Interviewer: The target is the SH2 domain of human suppressor of cytokine signaling 6.

Target sequence: WYWGPITRWEAEGKLANVPDGSFLVRDSSDDRYLLSLSFRSHGKTLHTRIEHSNGRFSFYEQPDVEGHTSIVDLIEHSIRDSENGAFCYSRSRLPGSATYPVRLTNPV

Starting minibinder: SEEEFEMSLQWGLFLFRVLLDELEDEDDPRERRDLERMIRAFERGFEEARRRGIRGTMRLRLPRN

All structures and binding outcomes here are computed predictions, not measurements.

Say whether the first step, L13H+R17N in the binder's first helix, raises binding.

Designer: It does, as predicted. Binder R17 pairs with target E51 but sits near the positive R49. Asparagine gives up both interactions and keeps the hydrogen bond to the target's F59 backbone. Binder H13 trades target Q62 and V65 for F59, retaining Y60. Less repulsion or better ring packing could be responsible. This design becomes the template, the base for further mutations.

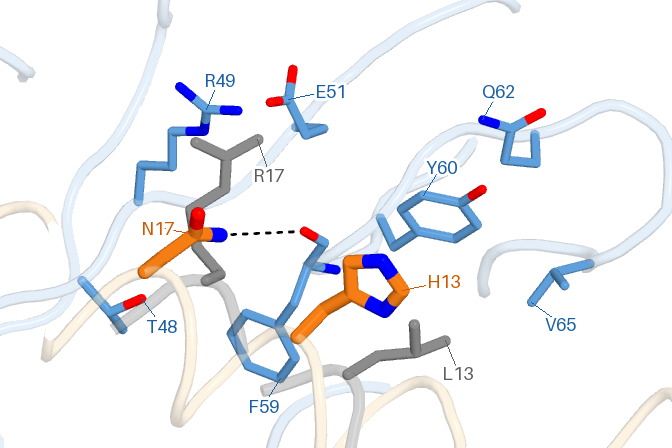
L13H+R17N near target R49, E51, F59 and Y60, with old side chains gray, new ones orange and target residues blue. The close-ups each come from a single predicted structure, whose polar contacts are dashed; the text follows the consensus of the predictions, so the two can differ.

Interviewer: Will the target be bound less tightly after L19A+E26T?

Designer: No, about equally tightly in the prediction. Alanine loses most of the packing against target Y89, and threonine, in the loop after the first helix, gives up a salt bridge to target R91. Neither contact seems essential. The template stays.

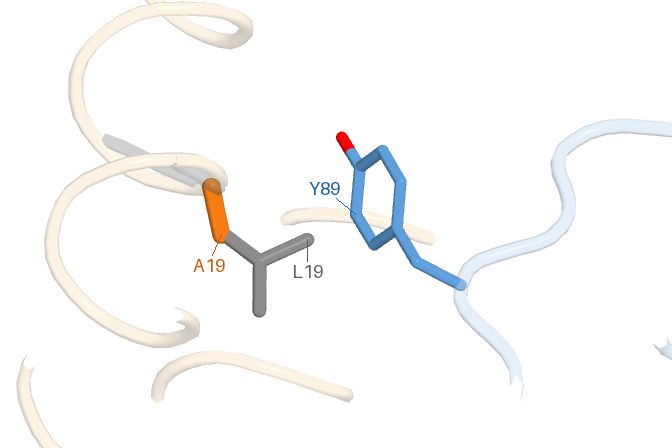
L19A beside target Y89.

Interviewer: Could H13M weaken the interaction with the target?

Designer: Unlikely; it should stay similar. Methionine rests against target F59 and Y60 as histidine does, suggesting that this packing needs no ring on the binder's side. The template keeps histidine.

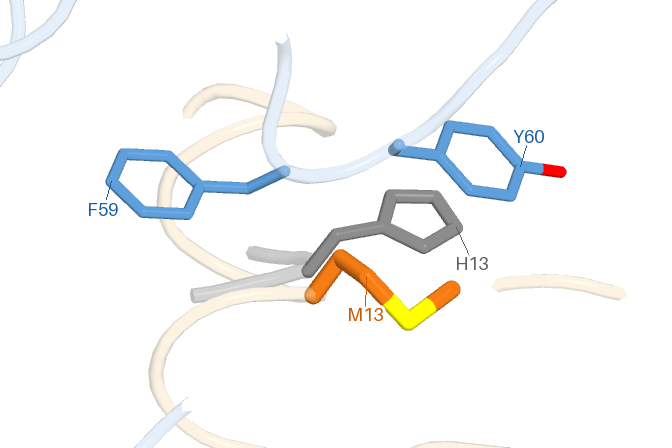
H13M beside target F59 and Y60.

Interviewer: Say whether Q10N, early in the first helix, raises binding.

Designer: It doesn't; predicted binding is flat. Glutamine hydrogen-bonds to the target's F59 backbone, whereas the shorter asparagine bonds to target S78 and D81. The exchange may be an even one, and it is not kept.

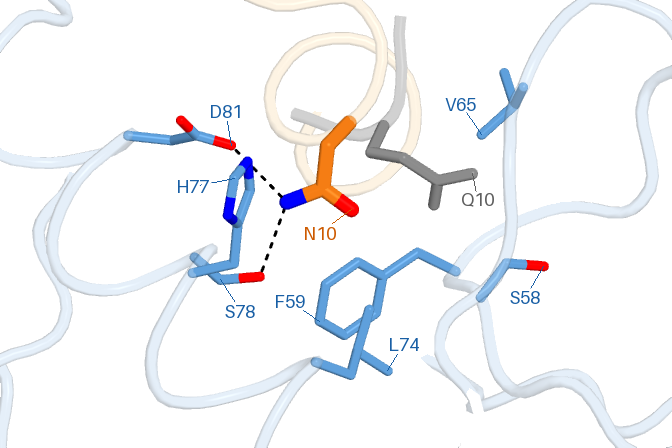
Q10N among target F59, S78 and D81.

Interviewer: Will the target be bound less tightly after H13W+L15M?

Designer: No, the modelled affinity is about the same, so the template stands. Tryptophan still meets target F59 and Y60. Methionine, in the same helix, keeps leucine's contacts with target F87 and V102 and adds Y89. Both sites seem to accept other hydrophobic shapes.

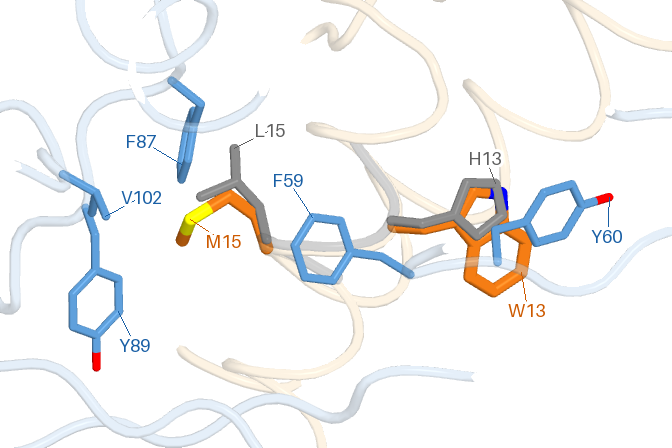
H13W+L15M with target F59, Y60, F87, Y89 and V102.

Interviewer: Could Q10E+H13L weaken the interaction?

Designer: Yes, it is predicted to, and both are dropped. Binder E10 swaps the bond to the target's F59 backbone for one to H68, and brings a negative charge near target D81. Leucine leaves target F59 for Q62 and V65. Repulsion, lost packing or both could be at fault.

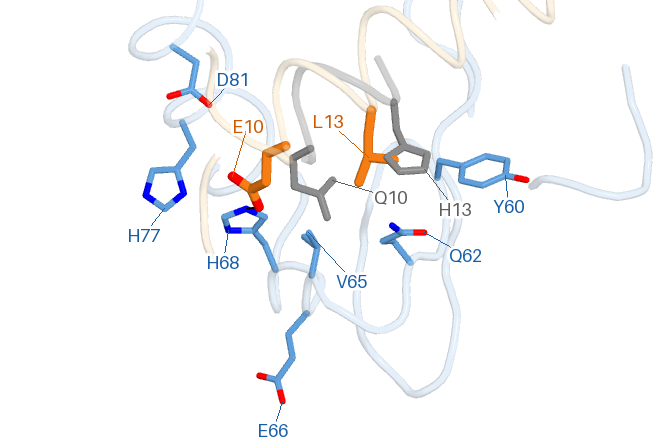
Q10E+H13L with target Y60, Q62, V65, H68 and D81.

Interviewer: Say whether N17L raises binding.

Designer: It doesn't; it lowers predicted binding. Leucine touches target R49 and F59, but its side chain cannot hydrogen-bond to the F59 backbone. Binder Q10 and H13 also lose their hold on that residue. Asparagine, which stays, may help seat this whole stretch of helix.

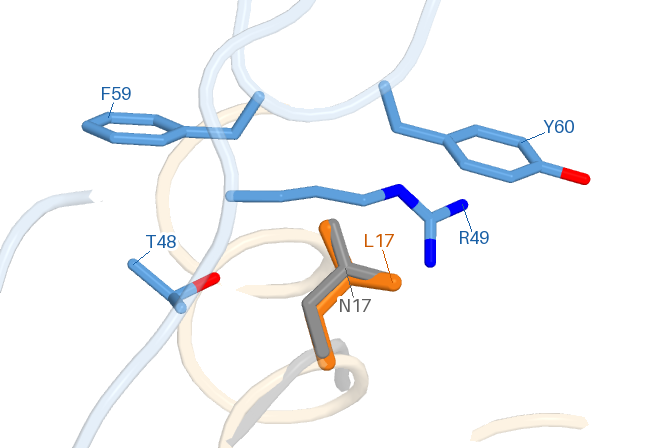
N17L near target T48, R49 and F59.

Interviewer: Will the target be bound less tightly after H13M+E26V?

Designer: No, it is expected to be held about as tightly. Methionine again meets target F59 and Y60, while valine replaces the salt bridge to target R91 with packing. The charge at binder position 26 again looks dispensable. Neither mutation is adopted.

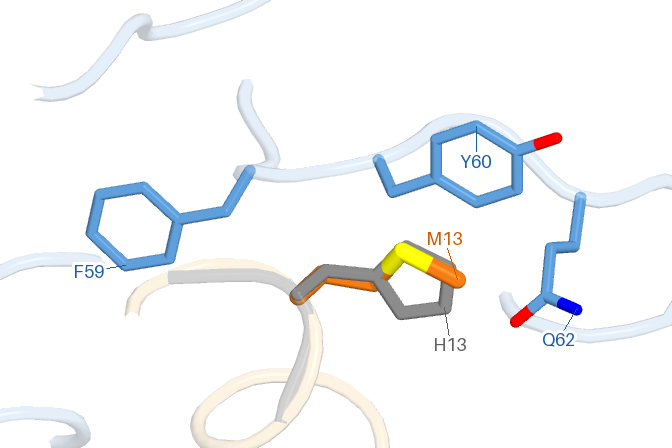
H13M with target F59, Y60 and Q62.

Interviewer: Could Q10S+L15Q weaken the interaction?

Designer: Unlikely; predicted binding stays similar, and the template is unchanged. The small serine loses the bond to the target's F59 backbone and only grazes the surface. Glutamine keeps target F87 but loses V102. A new hydrogen bond from binder N17 to target R49 may compensate.

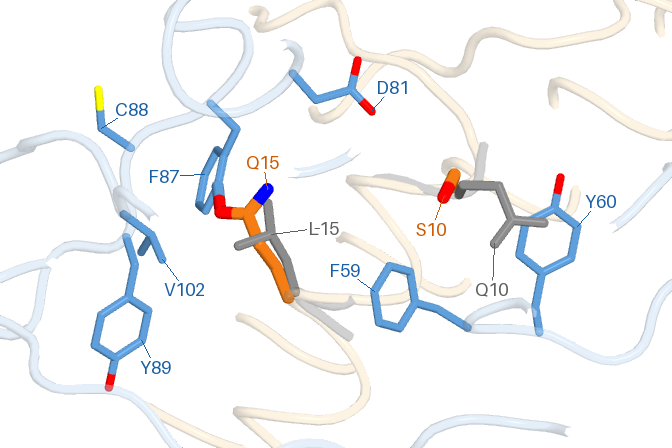
Q10S+L15Q with target F59, D81, F87 and V102.

Interviewer: Say whether L15G raises binding.

Designer: It doesn't; computed binding is flat, and leucine stays. Glycine removes the packing against target F87 and V102, and the binder shifts, its F5 moving from target A86 to A98 and T99. Glycine also tends to destabilize helices, so the contacts don't readily explain this tolerance.

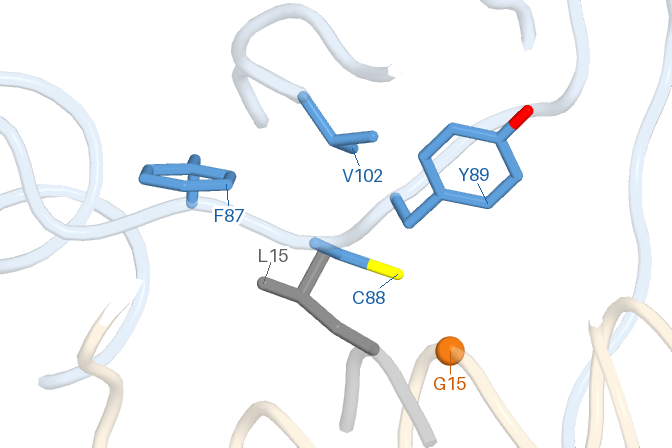
L15G near target F87, C88, Y89 and V102.

Interviewer: Will the target be bound less tightly after W11F, also in the first helix?

Designer: No, about equally tightly, as modelled. The smaller ring loses target S78 and L104 but keeps D81, S82 and V102, which is apparently enough. The template retains tryptophan.

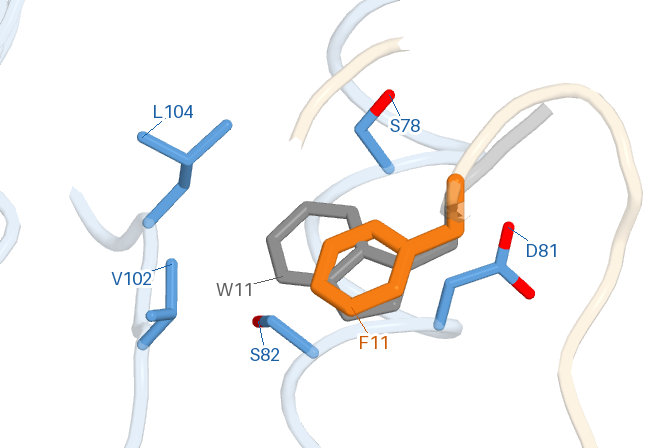
W11F among target S78, D81, S82, V102 and L104.

Interviewer: Could E6P+D25E weaken the interaction?

Designer: Unlikely; it is predicted to strengthen it, and both join the template. Binder position 6, in the first strand, has no lasting target contact before or after. At the first helix's end, glutamate lies against target R8 where aspartate forms a salt bridge. Elsewhere, binder E3 gains a salt bridge to target R93. Proline might stiffen the backbone, but neither mutation can be credited alone.

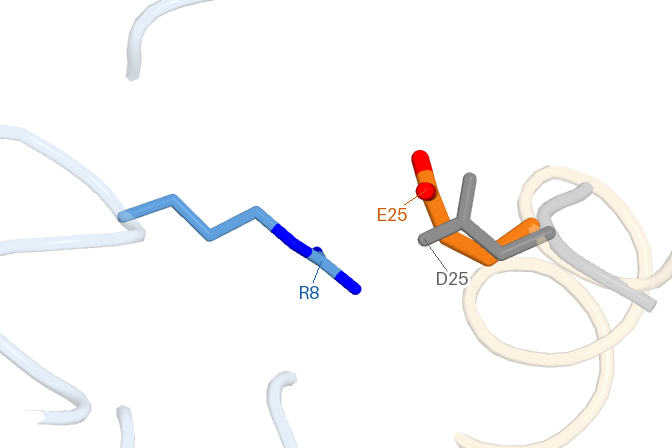
D25E beside target R8.

Interviewer: Say whether H13L+L19A raises binding.

Designer: It doesn't; predicted binding falls sharply, so both are discarded. Alanine still touches target Y89. Leucine keeps target Y60 but loses F59, and binder Q10 loses its bond to that residue's backbone. Since L19A is tolerated in an earlier pair, I suspect H13L, though it is never tested alone.

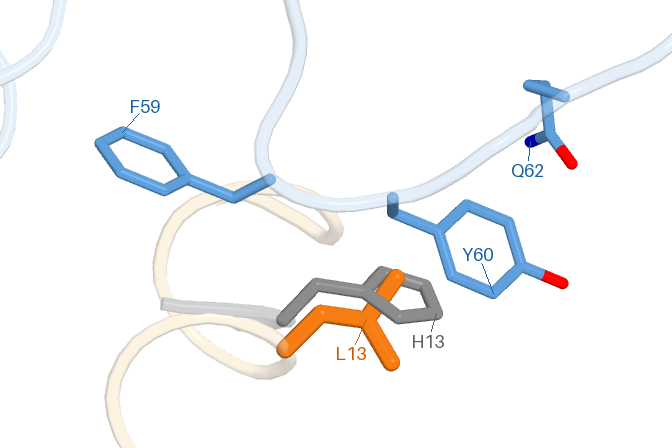
H13L near target F59, Y60 and Q62.

Interviewer: Will the target be bound less tightly after Q10N+L15H?

Designer: Yes, less tightly in the prediction, and the template stands. Asparagine again turns to target S78 and D81. Histidine leaves target F87 and bonds to the Y89 backbone, and the binder shifts. Q10N alone is neutral on the earlier template, so histidine or the combination may be the cause.

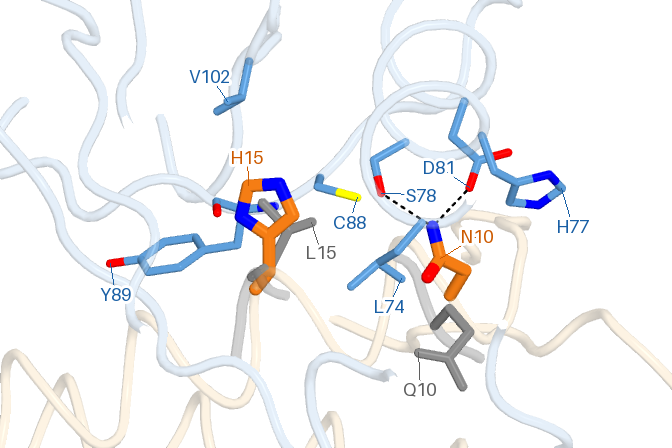
Q10N+L15H with target S78, D81, C88 and Y89.

Interviewer: Could N65Q, at the binder's C-terminus, weaken the interaction?

Designer: Unlikely; it is expected to strengthen it. Asparagine only rests against target R93. Glutamine keeps that contact and adds hydrogen bonds to the backbone of target L94 and S97, probably because its extra methylene lets the amide reach this loop. It enters the template.

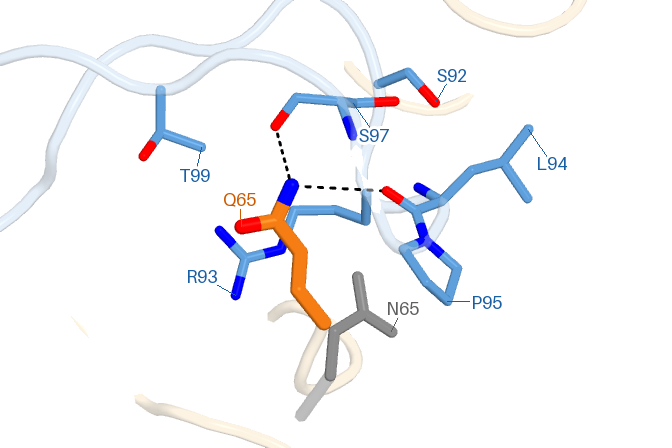
N65Q with target R93, L94 and S97.

Interviewer: Say whether V18L raises binding.

Designer: It doesn't; it greatly lowers predicted binding. Valine, midway along the first helix, nestles against target F39, L46 and Y89. With leucine the binder cannot be placed reliably, so its contacts are unknown. The space may be too tight for a longer side chain. Valine stays.

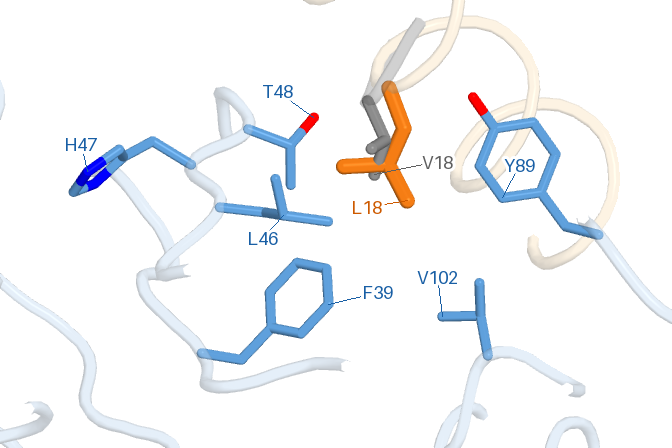
V18L with target F39, L46 and Y89.

Interviewer: Will the target be bound less tightly after H13M+N17R?

Designer: Yes, far less tightly, as modelled, so neither is kept. Arginine retains the bond to target F59 and regains the E51 salt bridge, but again approaches R49. Methionine loses target F59, and the binder shifts. H13M alone is neutral earlier, which points to arginine's bulk or charge, perhaps in combination with methionine.

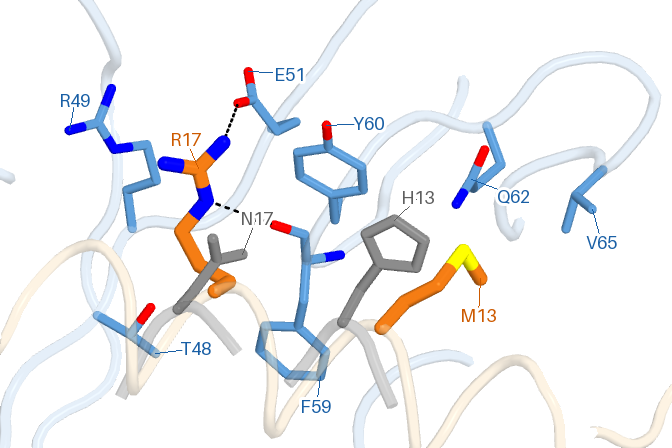
H13M+N17R near target R49, E51, F59 and Y60.

Interviewer: Could D21E, late in the first helix, weaken the interaction?

Designer: Unlikely; computed binding stays similar. Glutamate keeps the salt bridge to target R8 and adds one to R49, but also nears the target's acidic D30 and D31. Attraction and repulsion may cancel, and aspartate remains.

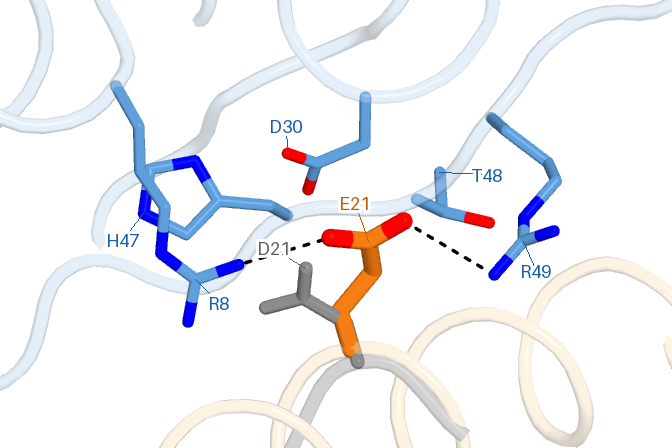
D21E among target R8, D30, H47 and R49.

Interviewer: Which design comes out best overall?

Designer: The one carrying E6P+L13H+R17N+D25E+N65Q. It is predicted to bind far better than the start, with moderate confidence in its interface.

Final sequence: SEEEFPMSLQWGHFLFNVLLDELEEEDDPRERRDLERMIRAFERGFEEARRRGIRGTMRLRLPRQ

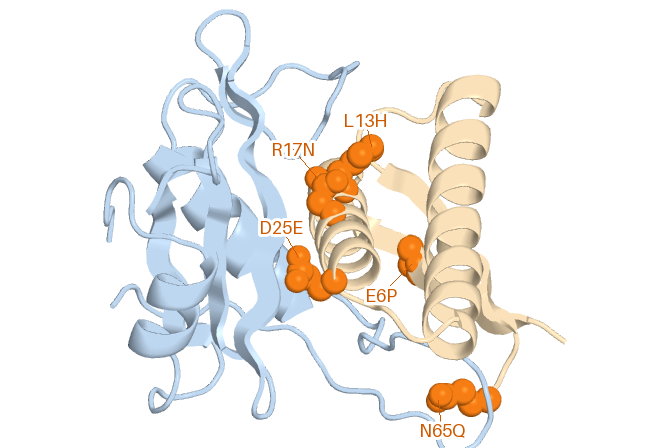
The final complex, with the target pale blue, the binder pale orange and side chains that differ from the start as orange spheres.

Interviewer: What does this target want from a binder?

Designer: The predictions favor a helix seated against target F59 and Y60. At binder position 17 they prefer asparagine, compact, neutral and able to bond to the backbone. At 13, histidine, methionine and tryptophan all serve when they reach both target rings.

Binder W11, F14 and V18 supply central hydrophobic packing. Position 11 also accepts phenylalanine, 14 is untested, and 18 appears to need something as small as valine. Binder positions 10 and 15 are more forgiving, though not in every combination.

At the edges, the predictions favor glutamine at binder position 65, reaching the target's loop backbone. Acidic binder residues face target R8, K44, R91 and R93, yet an extra salt bridge need not improve predicted binding. The choices to avoid are leucine at 17 or 18, the pairs Q10E+H13L and Q10N+L15H, and probably leucine at 13 and arginine at 17.